The binder covers a patch on a DUF7673 domain-containing protein where a helix lies beside a loop and the start of another helix. The first helix presents glycines, small hydrophobic side chains and a tyrosine, followed by an arginine and an aspartate. The neighbouring stretch is largely acidic, with a tyrosine of its own.

Target sequence: MSAALFPSGVEAYGALARLLDVAITDTGQGRRCANFVLAWWNAGQNGGFDLSDLWNVDDRLTSDMTTVFAYVARTPGGTYPVDYRDEIERVIALHRPAAEAA

The binder is a nanobody, and its starting sequence is: QVQLVESGGGLVQAGGSLRLSCVVSGSVSRVVAMGWYRQAPGKQRELVAAILPRDILEYVDSVKGRFTISKDNAKKTVYLQMNSLKPEDTADYFCNLEQMNGSYQSVWGQGTQVTVSS

The predicted pose of the binder on its target:
């Protein structure tokens, strides 16, 4: 799909849901999807996203990350995925045990 | 499982109106989007209108001011009111539901045809 298209909120919500599906798994791809989502959620508490992780996930996940990134970048005033808070808290519990201890 | 059944399509003259209905049956989990898509022959399916969480509404630019998406939770039905129809609105219209039921699930109806004559 052309990079000139702006993702809709529907496209971003679906892409985020698919990323969260993977992020709740205890796998390498799960960790990389978690890194992406949590950098958006709260990089100060959970760390940033290393762009080299894009090379180490399936193409479908890279596409979903791209969709979310474009949506966030183009949303005036900014946005956070508050509707997925429960899923995100589970991701933190799985991939950021040090964040809980701090 | 969840099933979606669309109705309300038909042939209408330009400038006319139609109301599409999408009845949702089965056990619905946490809905993250409900909406209408359309597909004209030889083209990719495109979003027309959606209801996001907290009842945020989203429309493709070409239908803003003409189409209205709404829902009736008691009837488990999503509507698309289409006013001021144009020949370029001619397409097969599909209802879609996206939900988190332990995992992400996207469910589609079979579609209803809308034909707008000039």
């Amino acid at each position: 799909m052309s990079a000139a298209l702006f993702p809709s909120g529907v496209e971003a919500y679906g892409a985020l849901a698919r990323l969260l599906d993977v992020a709740i798994t205890d796998t390498g791809q799960g960790r990389r999807c978690a890194n992406f989502v949590l950098a958006w959620w709260n990089a100060g508490q959970n760390g940033g996203f290393d762009l080299s992780d894009l090379w180490n996930v399936d193409d479908r996940l890279t596409s979903d990350m791209t969709t979310v990134f474009a949506y966030v970048a183009r949303t005036p005033g900014g946005t956070y995925p508050v509707d997925y808070r429960d899923e995100i808290e589970r991701v933190i519990a799985l991939h950021r045990p040090a964040a809980e201890a701090a | 499982q969840v099933q979606l059944v669309e109705s309300g399509g038909g042939l209408v003259q330009a400038g006319g109106s139609l109301r599409l209905s999408c009845v949702v049956s089965g056990s619905v989990s946490r809905v993250v989007a409900m909406g209408w898509y359309r597909q004209a022959p030889g083209k990719q399916r495109e979003l027309v209108a959606a209801i996001l969480p907290r009842d945020i509404l989203e429309y493709v630019d070409s239908v803003k001011g003409r189409f209205t998406i709404s829902k009736d939770n008691a009837k488990k039905t999503v509507y698309l009111q289409m006013n001021s129809l144009k020949p370029e609105d001619t397409a097969d219209y599909f209802c879609n539901l996206e939900q988190m039921n332990g995992s992400y699930q996207s469910v589609w109806g079979q579609g209803t045809q809308v034909t707008v004559s000039s």

Residues are numbered sequentially along each chain, not by an antibody scheme. All structures and binding effects here are predictions, obtained by evaluating modelled interfaces rather than by experiment.

In the starting model, the binder's CDR2 loop meets target Ser8, Gly9, Val10, Tyr13 and Asp83, and its framework residue Leu47 also touches Val10. CDR1 faces target Asp83, Tyr84 and Glu87, while CDR3 covers target Ala17, Arg18 and Asp21 and reaches Glu87. Each candidate carries substitutions in the binder and is compared with the reference, the best design so far, which is initially the starting nanobody.

## Candidate 1: Arg54→Gln

Arg54 in CDR2 forms a salt bridge with target Asp83. Replacing it with glutamine is predicted to weaken binding, so the reference stands. Gln54 hydrogen-bonds to that aspartate through its own backbone, which probably does not make up for the lost charge pairing.

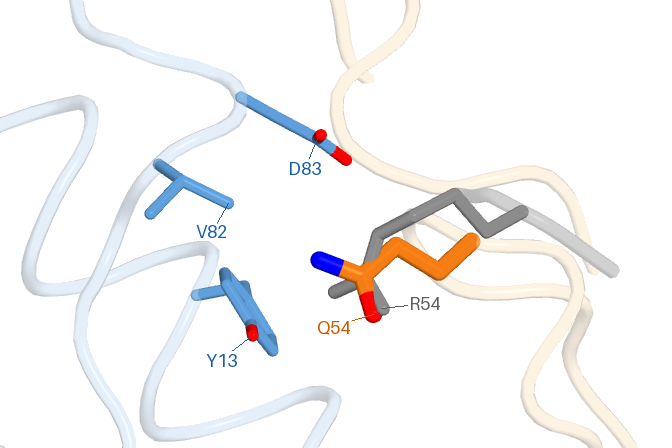
Arg54→Gln beside target Tyr13, Val82 and Asp83, with the old side chain in gray, the new one in orange and target residues in blue. Only one of the repeated predictions is pictured each time, with dashes for its possible hydrogen bonds; the text counts only contacts that most of the models share.

## Candidate 2: Glu58→Phe

Glu58 in CDR2 rests against target Ser8 and Gly9 and hydrogen-bonds to the backbone of Gly9 and Val10. With phenylalanine, computed binding goes down sharply, and no reliable bound arrangement emerges. A carboxylate suits the exposed backbone amides at the start of a helix, and the ring's inability to accept those bonds is a likely cause.

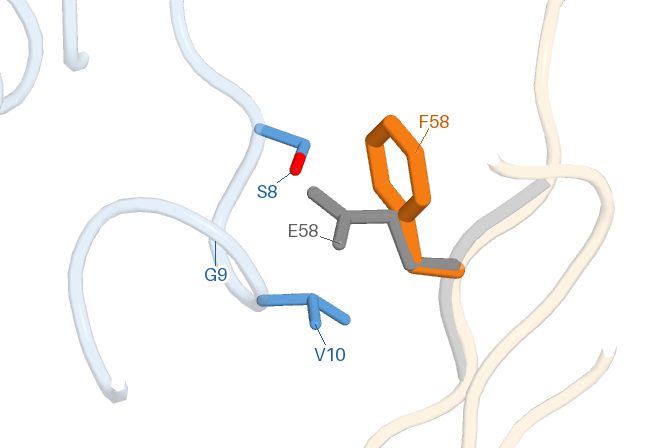
Glu58→Phe, laid onto the reference pose, near target Ser8, Gly9 and Val10.

## Candidate 3: Ser29→Thr

Ser29 in CDR1 has no consistent contact with the target. Threonine here is predicted to improve binding, and this candidate becomes the reference. Thr29 also stays clear of the target, but binder Arg30 now touches target Tyr84, and binder Val32 reaches target Tyr13. The branched side chain may act indirectly by adjusting the loop's shape.

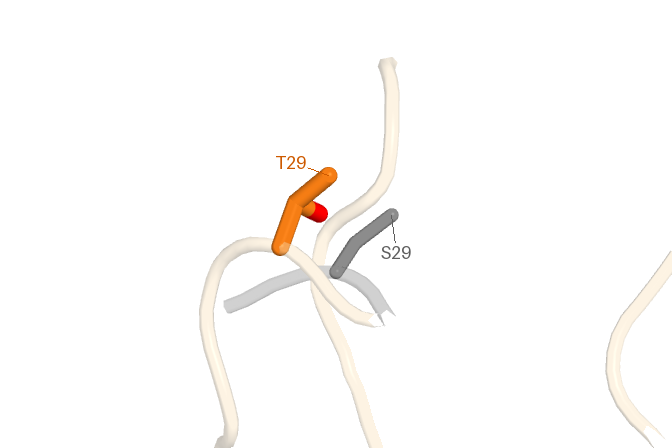
Ser29→Thr, with no target residue near enough to be drawn.

## Candidate 4: Pro53→Val

Pro53 in CDR2 sits against target Tyr13 and Asp83. Valine is expected to hurt binding and is not kept. It touches the same residues, though binder Arg30 loses its contact with target Tyr84. The local contacts do not explain the decline; proline's rigid backbone may help shape the loop.

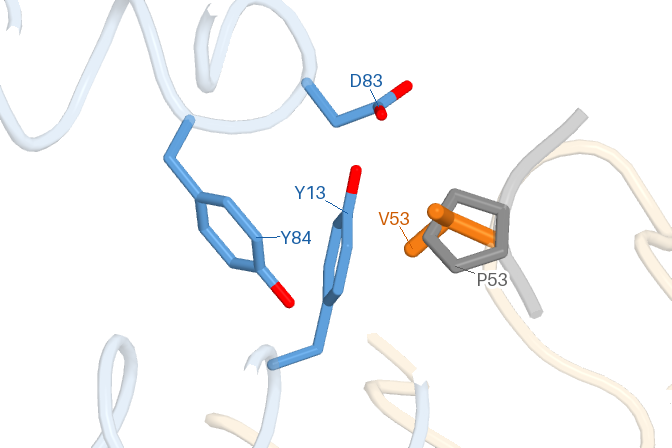
Pro53→Val next to target Tyr13, Asp83 and Tyr84.

## Candidate 5: Ala33→Gly/Glu58→Arg

Ala33 in CDR1 grazes target Val10, while binder Glu58 bonds to the backbone of target Gly9 and Val10. Together the substitutions are predicted to impair binding severely, leaving the binder's placement uncertain. Arginine, like phenylalanine, cannot replace glutamate as a hydrogen-bond acceptor, but glycine could also loosen CDR1, and the effects cannot be separated.

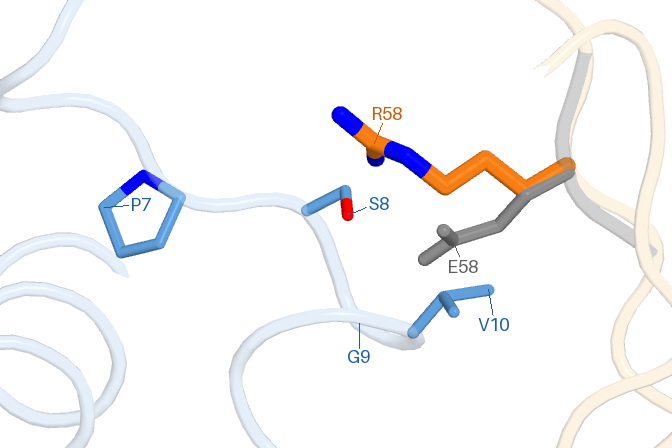
Glu58→Arg, superimposed on the reference pose, with target Pro7, Ser8, Gly9 and Val10.

## Candidate 6: Arg30→Asp

Arg30 in CDR1 forms salt bridges with target Asp86 and Glu87, touches Tyr84 and hydrogen-bonds to the backbone of Asp83. Reversing its charge leaves computed binding about the same, and the reference is retained. Asp30 loses those interactions and puts a negative charge near target Glu87, so the contacts do not account for the result. Perhaps these salt bridges are exposed to water and contribute little overall.

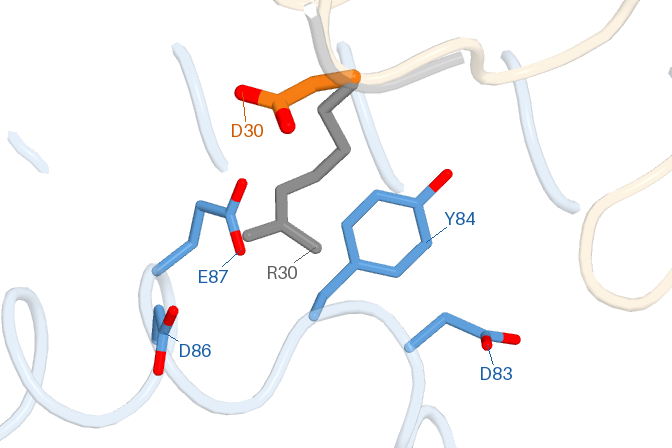
Arg30→Asp facing target Asp83, Tyr84, Asp86 and Glu87.

## Candidate 7: Gln105→Thr

Gln105 in CDR3 makes no lasting contact with the target. Threonine is predicted to weaken binding, so glutamine stays. Thr105 likewise has no regular partner, and binder Arg30 no longer touches target Tyr84. An indirect effect on loop conformation is possible, but the contacts offer no clear explanation.

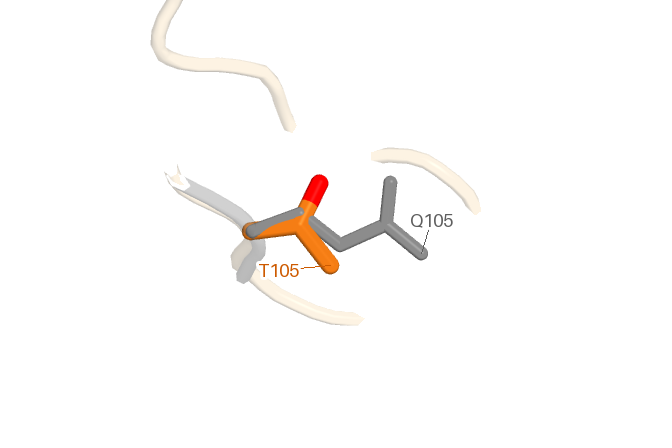
Gln105→Thr, with no target residue within drawing range.

## Candidate 8: Met100→Asn/Gly102→Ile

In CDR3, Met100 lies against target Ala17, and Gly102 skims target Asp21 and Ile24. Computed binding goes down steeply with this pair, and the model settles on no dependable complex. Asparagine may give up a useful hydrophobic contact, or isoleucine may strain a turn that needs glycine's flexibility.

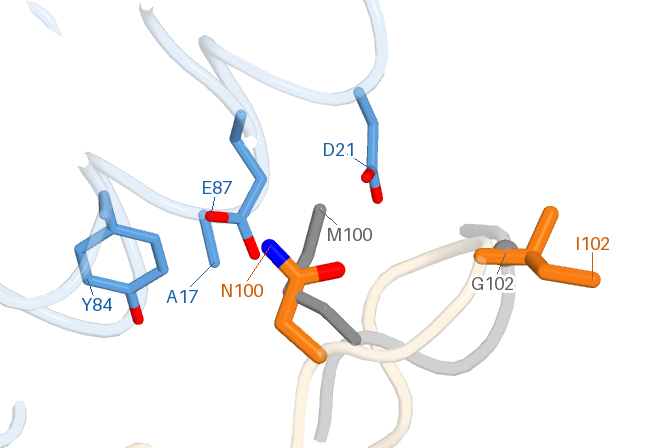
Met100→Asn/Gly102→Ile near target Ala17, Asp21, Tyr84 and Glu87.

## Candidate 9: Ala50→Pro

Ala50, at the start of CDR2, makes only light contact with target Val10. Proline is expected to hurt binding badly, and the binder cannot be placed with confidence. Because proline restricts the backbone and lacks an amide hydrogen, it plausibly distorts the strand leading into the loop.

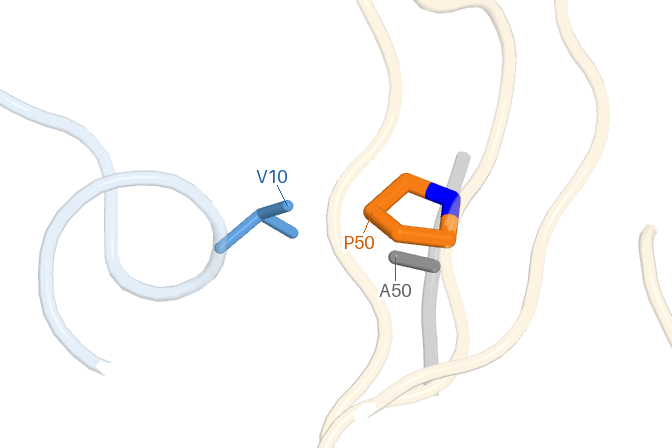
Ala50→Pro beside target Val10.

## Candidate 10: Arg30→Gly/Tyr104→Ile

Binder Arg30 engages the target's acidic stretch, while Tyr104 in CDR3 lies across target Ala17, Arg18 and Asp21 and hydrogen-bonds to Arg18. The combination is predicted to weaken binding greatly and yields no trustworthy interface. Since position 30 tolerates aspartate, losing the tyrosine is the likelier cause, although glycine could have its own effect on CDR1.

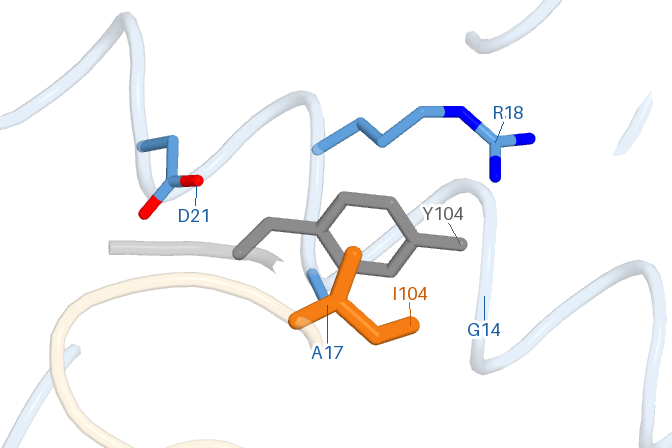
Tyr104→Ile against target Gly14, Ala17, Arg18 and Asp21.

## Candidate 11: Ala50→Trp/Met100→Ile

Binder Ala50 brushes target Val10, and binder Met100 contacts target Ala17. These substitutions are predicted to impair binding heavily, with no well-defined complex to inspect. Tryptophan may be too large for the space beside the valine, and branched isoleucine may fit less well than flexible methionine.

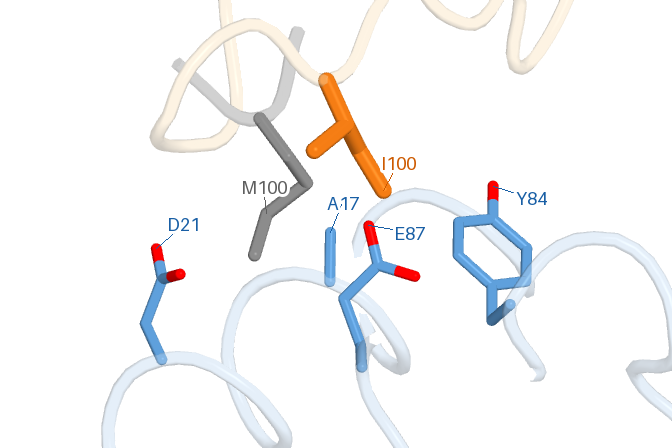
Met100→Ile among target Ala17, Asp21, Tyr84 and Glu87.

## Candidate 12: Arg54→Ser/Tyr104→Ile

In the reference, binder Arg54 pairs with target Asp83 and hydrogen-bonds to target Tyr13, while binder Tyr104 covers the helix around target Arg18. Computed binding goes far down when both are replaced, and the binding mode is unresolved. Removing polar interactions from CDR2 and CDR3 at once probably leaves too little to hold the binder in place.

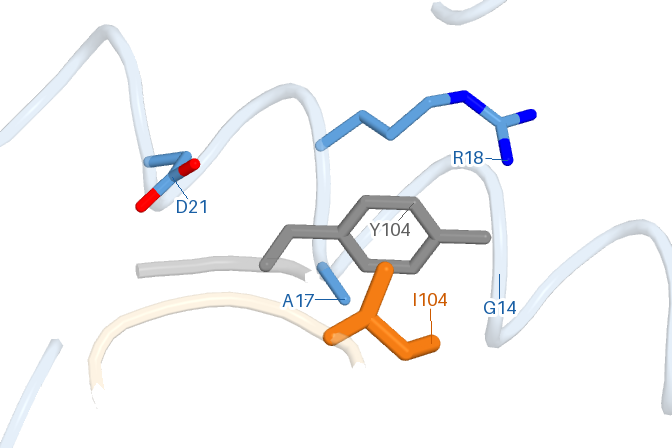
Tyr104→Ile alongside target Gly14, Ala17, Arg18 and Asp21.

## Candidate 13: Met100→Arg/Tyr104→Gln

Both CDR3 residues touch target Ala17, and the tyrosine extends to target Arg18 and Asp21. This polar pair is expected to hurt binding greatly, and no credible docking results. Although arginine could in principle pair with nearby acidic residues, the surface around the alanine seems to prefer nonpolar cover. Neither substitution is tested alone.

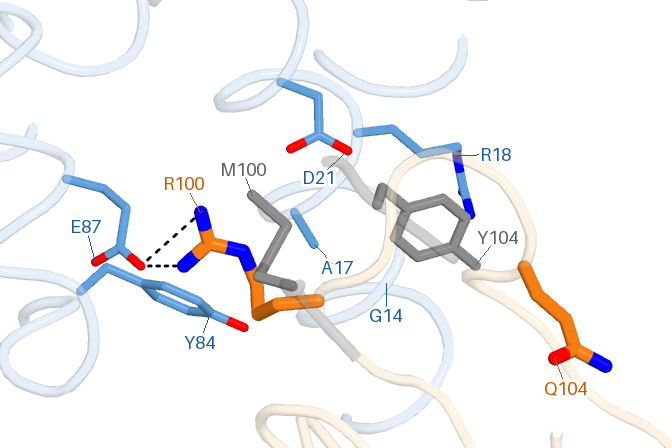
Met100→Arg/Tyr104→Gln with target Ala17, Arg18, Asp21, Tyr84 and Glu87.

## Candidate 14: Ile56→Arg/Glu98→Lys

Ile56 in CDR2 has no stable target partner, and Glu98 in CDR3 only grazes target Val10, Gly14 and Arg18. The pair is predicted to strengthen binding, and both substitutions join Thr29 in the new reference.

Arg56 forms a salt bridge with target Asp83 and Lys98 rests against target Val10, while binder Tyr104 loses some contact with target Asp21. Added positive charge plausibly suits this acidic site, and lysine's long hydrocarbon stem can cover a valine. Either substitution, or both, could supply the gain.

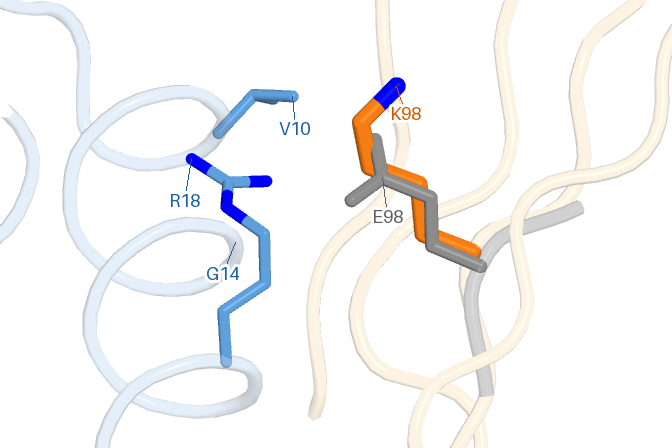
Glu98→Lys near target Val10, Gly14 and Arg18.

## Candidate 15: Leu52→Ile

Leu52 in CDR2 fits against target Gly9 and Val10. Its isomer is predicted to weaken binding sharply, so leucine stays. Ile52 keeps those contacts and adds target Tyr13, and binder Tyr104 regains its fit against target Asp21, but binder Lys98 loses touch with target Val10. These shifts hardly explain so large a drop; branching nearer the backbone may disturb a close fit.

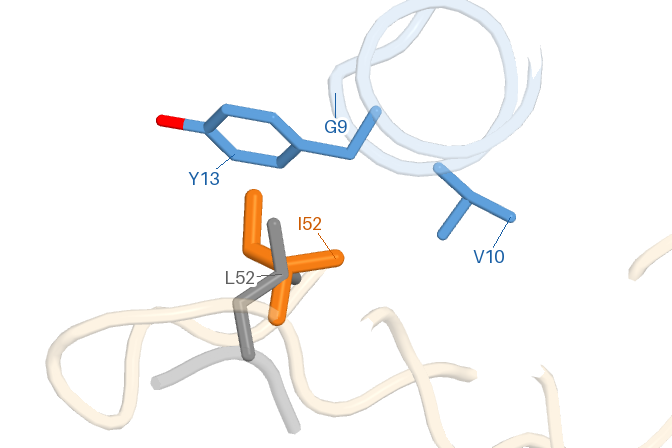
Leu52→Ile against target Gly9, Val10 and Tyr13.

## Candidate 16: Lys98→Phe

Lys98 in CDR3 leans on target Val10. With phenylalanine, computed binding goes down by a wide margin, and the model finds no convincing orientation. Both glutamate and lysine allow a defined complex, which suggests that this position accommodates a flexible polar chain better than a bulky ring.

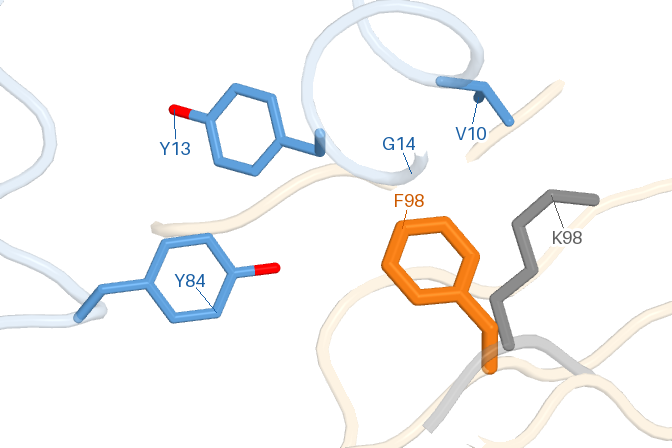
Lys98→Phe among target Val10, Tyr13, Gly14 and Tyr84.

## Candidate 17: Lys98→Asp/Met100→Leu

Binder Lys98 and Met100 contact target Val10 and Ala17, respectively. Changing both is predicted to impair binding severely, and neither change is kept.

Asp98 has no persistent contact, and Leu100 meets target Tyr84 and Glu87 instead of Ala17. Binder Val32, Pro53 and Tyr104 gain contacts, but Tyr104 loses its hydrogen bond to target Arg18. A short acidic side chain and a shifted CDR3 may together outweigh those gains.

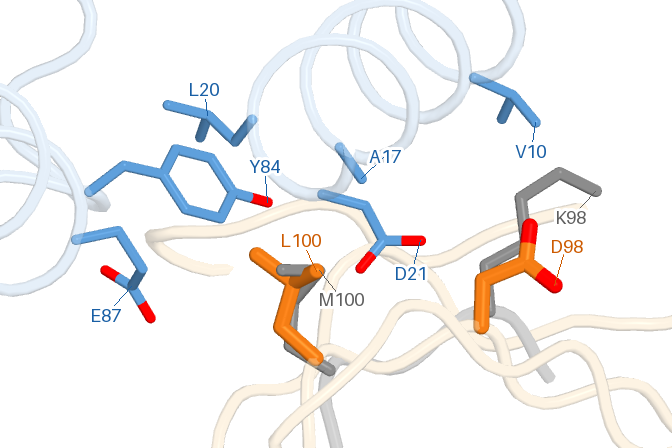
Lys98→Asp/Met100→Leu with target Val10, Ala17, Leu20, Asp21, Tyr84 and Glu87.

## Candidate 18: Ser103→Asn

Ser103 in CDR3 lies just within reach of target Asp21. Asparagine leaves predicted binding essentially unchanged, and the reference stands. Asn103 makes the same marginal contact, so neither side chain appears to contribute much.

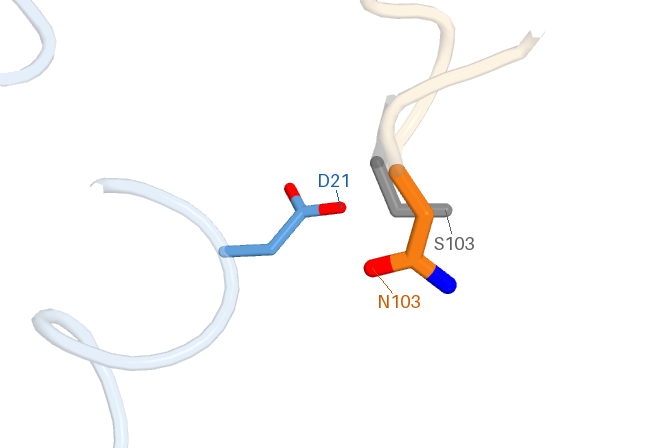
Ser103→Asn beside target Asp21.

## The final design

The best design is candidate 14, which carries Ser29→Thr/Ile56→Arg/Glu98→Lys. It is predicted to bind far better than the starting nanobody, and its interface is modelled with confidence.

Final sequence: QVQLVESGGGLVQAGGSLRLSCVVSGSVTRVVAMGWYRQAPGKQRELVAAILPRDRLEYVDSVKGRFTISKDNAKKTVYLQMNSLKPEDTADYFCNLKQMNGSYQSVWGQGTQVTVSS

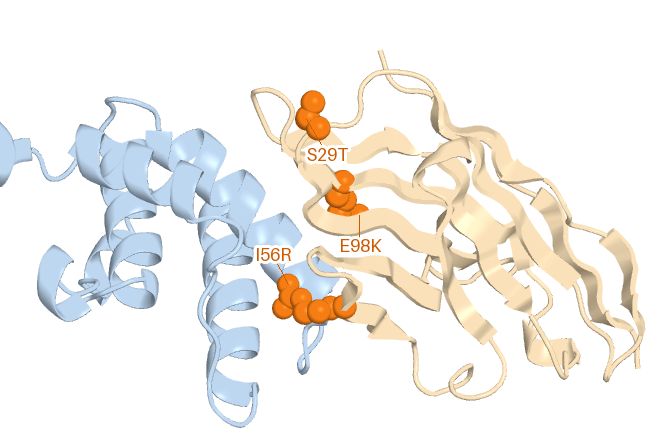
The whole final complex, with the target in pale blue, the binder in pale orange and the side chains that differ from the start as orange spheres.

## What this target wants from a binder

Around target Gly9 and Val10, the predictions favor a close fit and a hydrogen-bond acceptor for the helix backbone. Binder Glu58 provides the acceptor, while binder Ala33, Leu47, Leu52 and Lys98 surround the valine, with a small Ala50 nearby. Phenylalanine at 58 or 98, proline at 50 and even isoleucine at 52 each carry a large predicted cost.

At target Asp83, they favor positive charge from CDR2, with Pro53 retained. Binder Arg54 is supported by a single substitution, whereas Arg56 is supported only in combination with Lys98. Charge appears less important at binder position 30, despite its salt bridges.

Over target Ala17 and Arg18, they favor keeping the binder's flexible, hydrophobic Met100 and aromatic, hydrogen-bonding Tyr104. Every candidate replacing either has much weaker computed binding, though each also carries another substitution.

Away from the main contacts, the predictions favor threonine at binder position 29 and glutamine at 105, and accept serine or asparagine at 103. Substitutions should not be assumed harmless because they look conservative or make no contact, since both kinds can lower predicted binding to this target.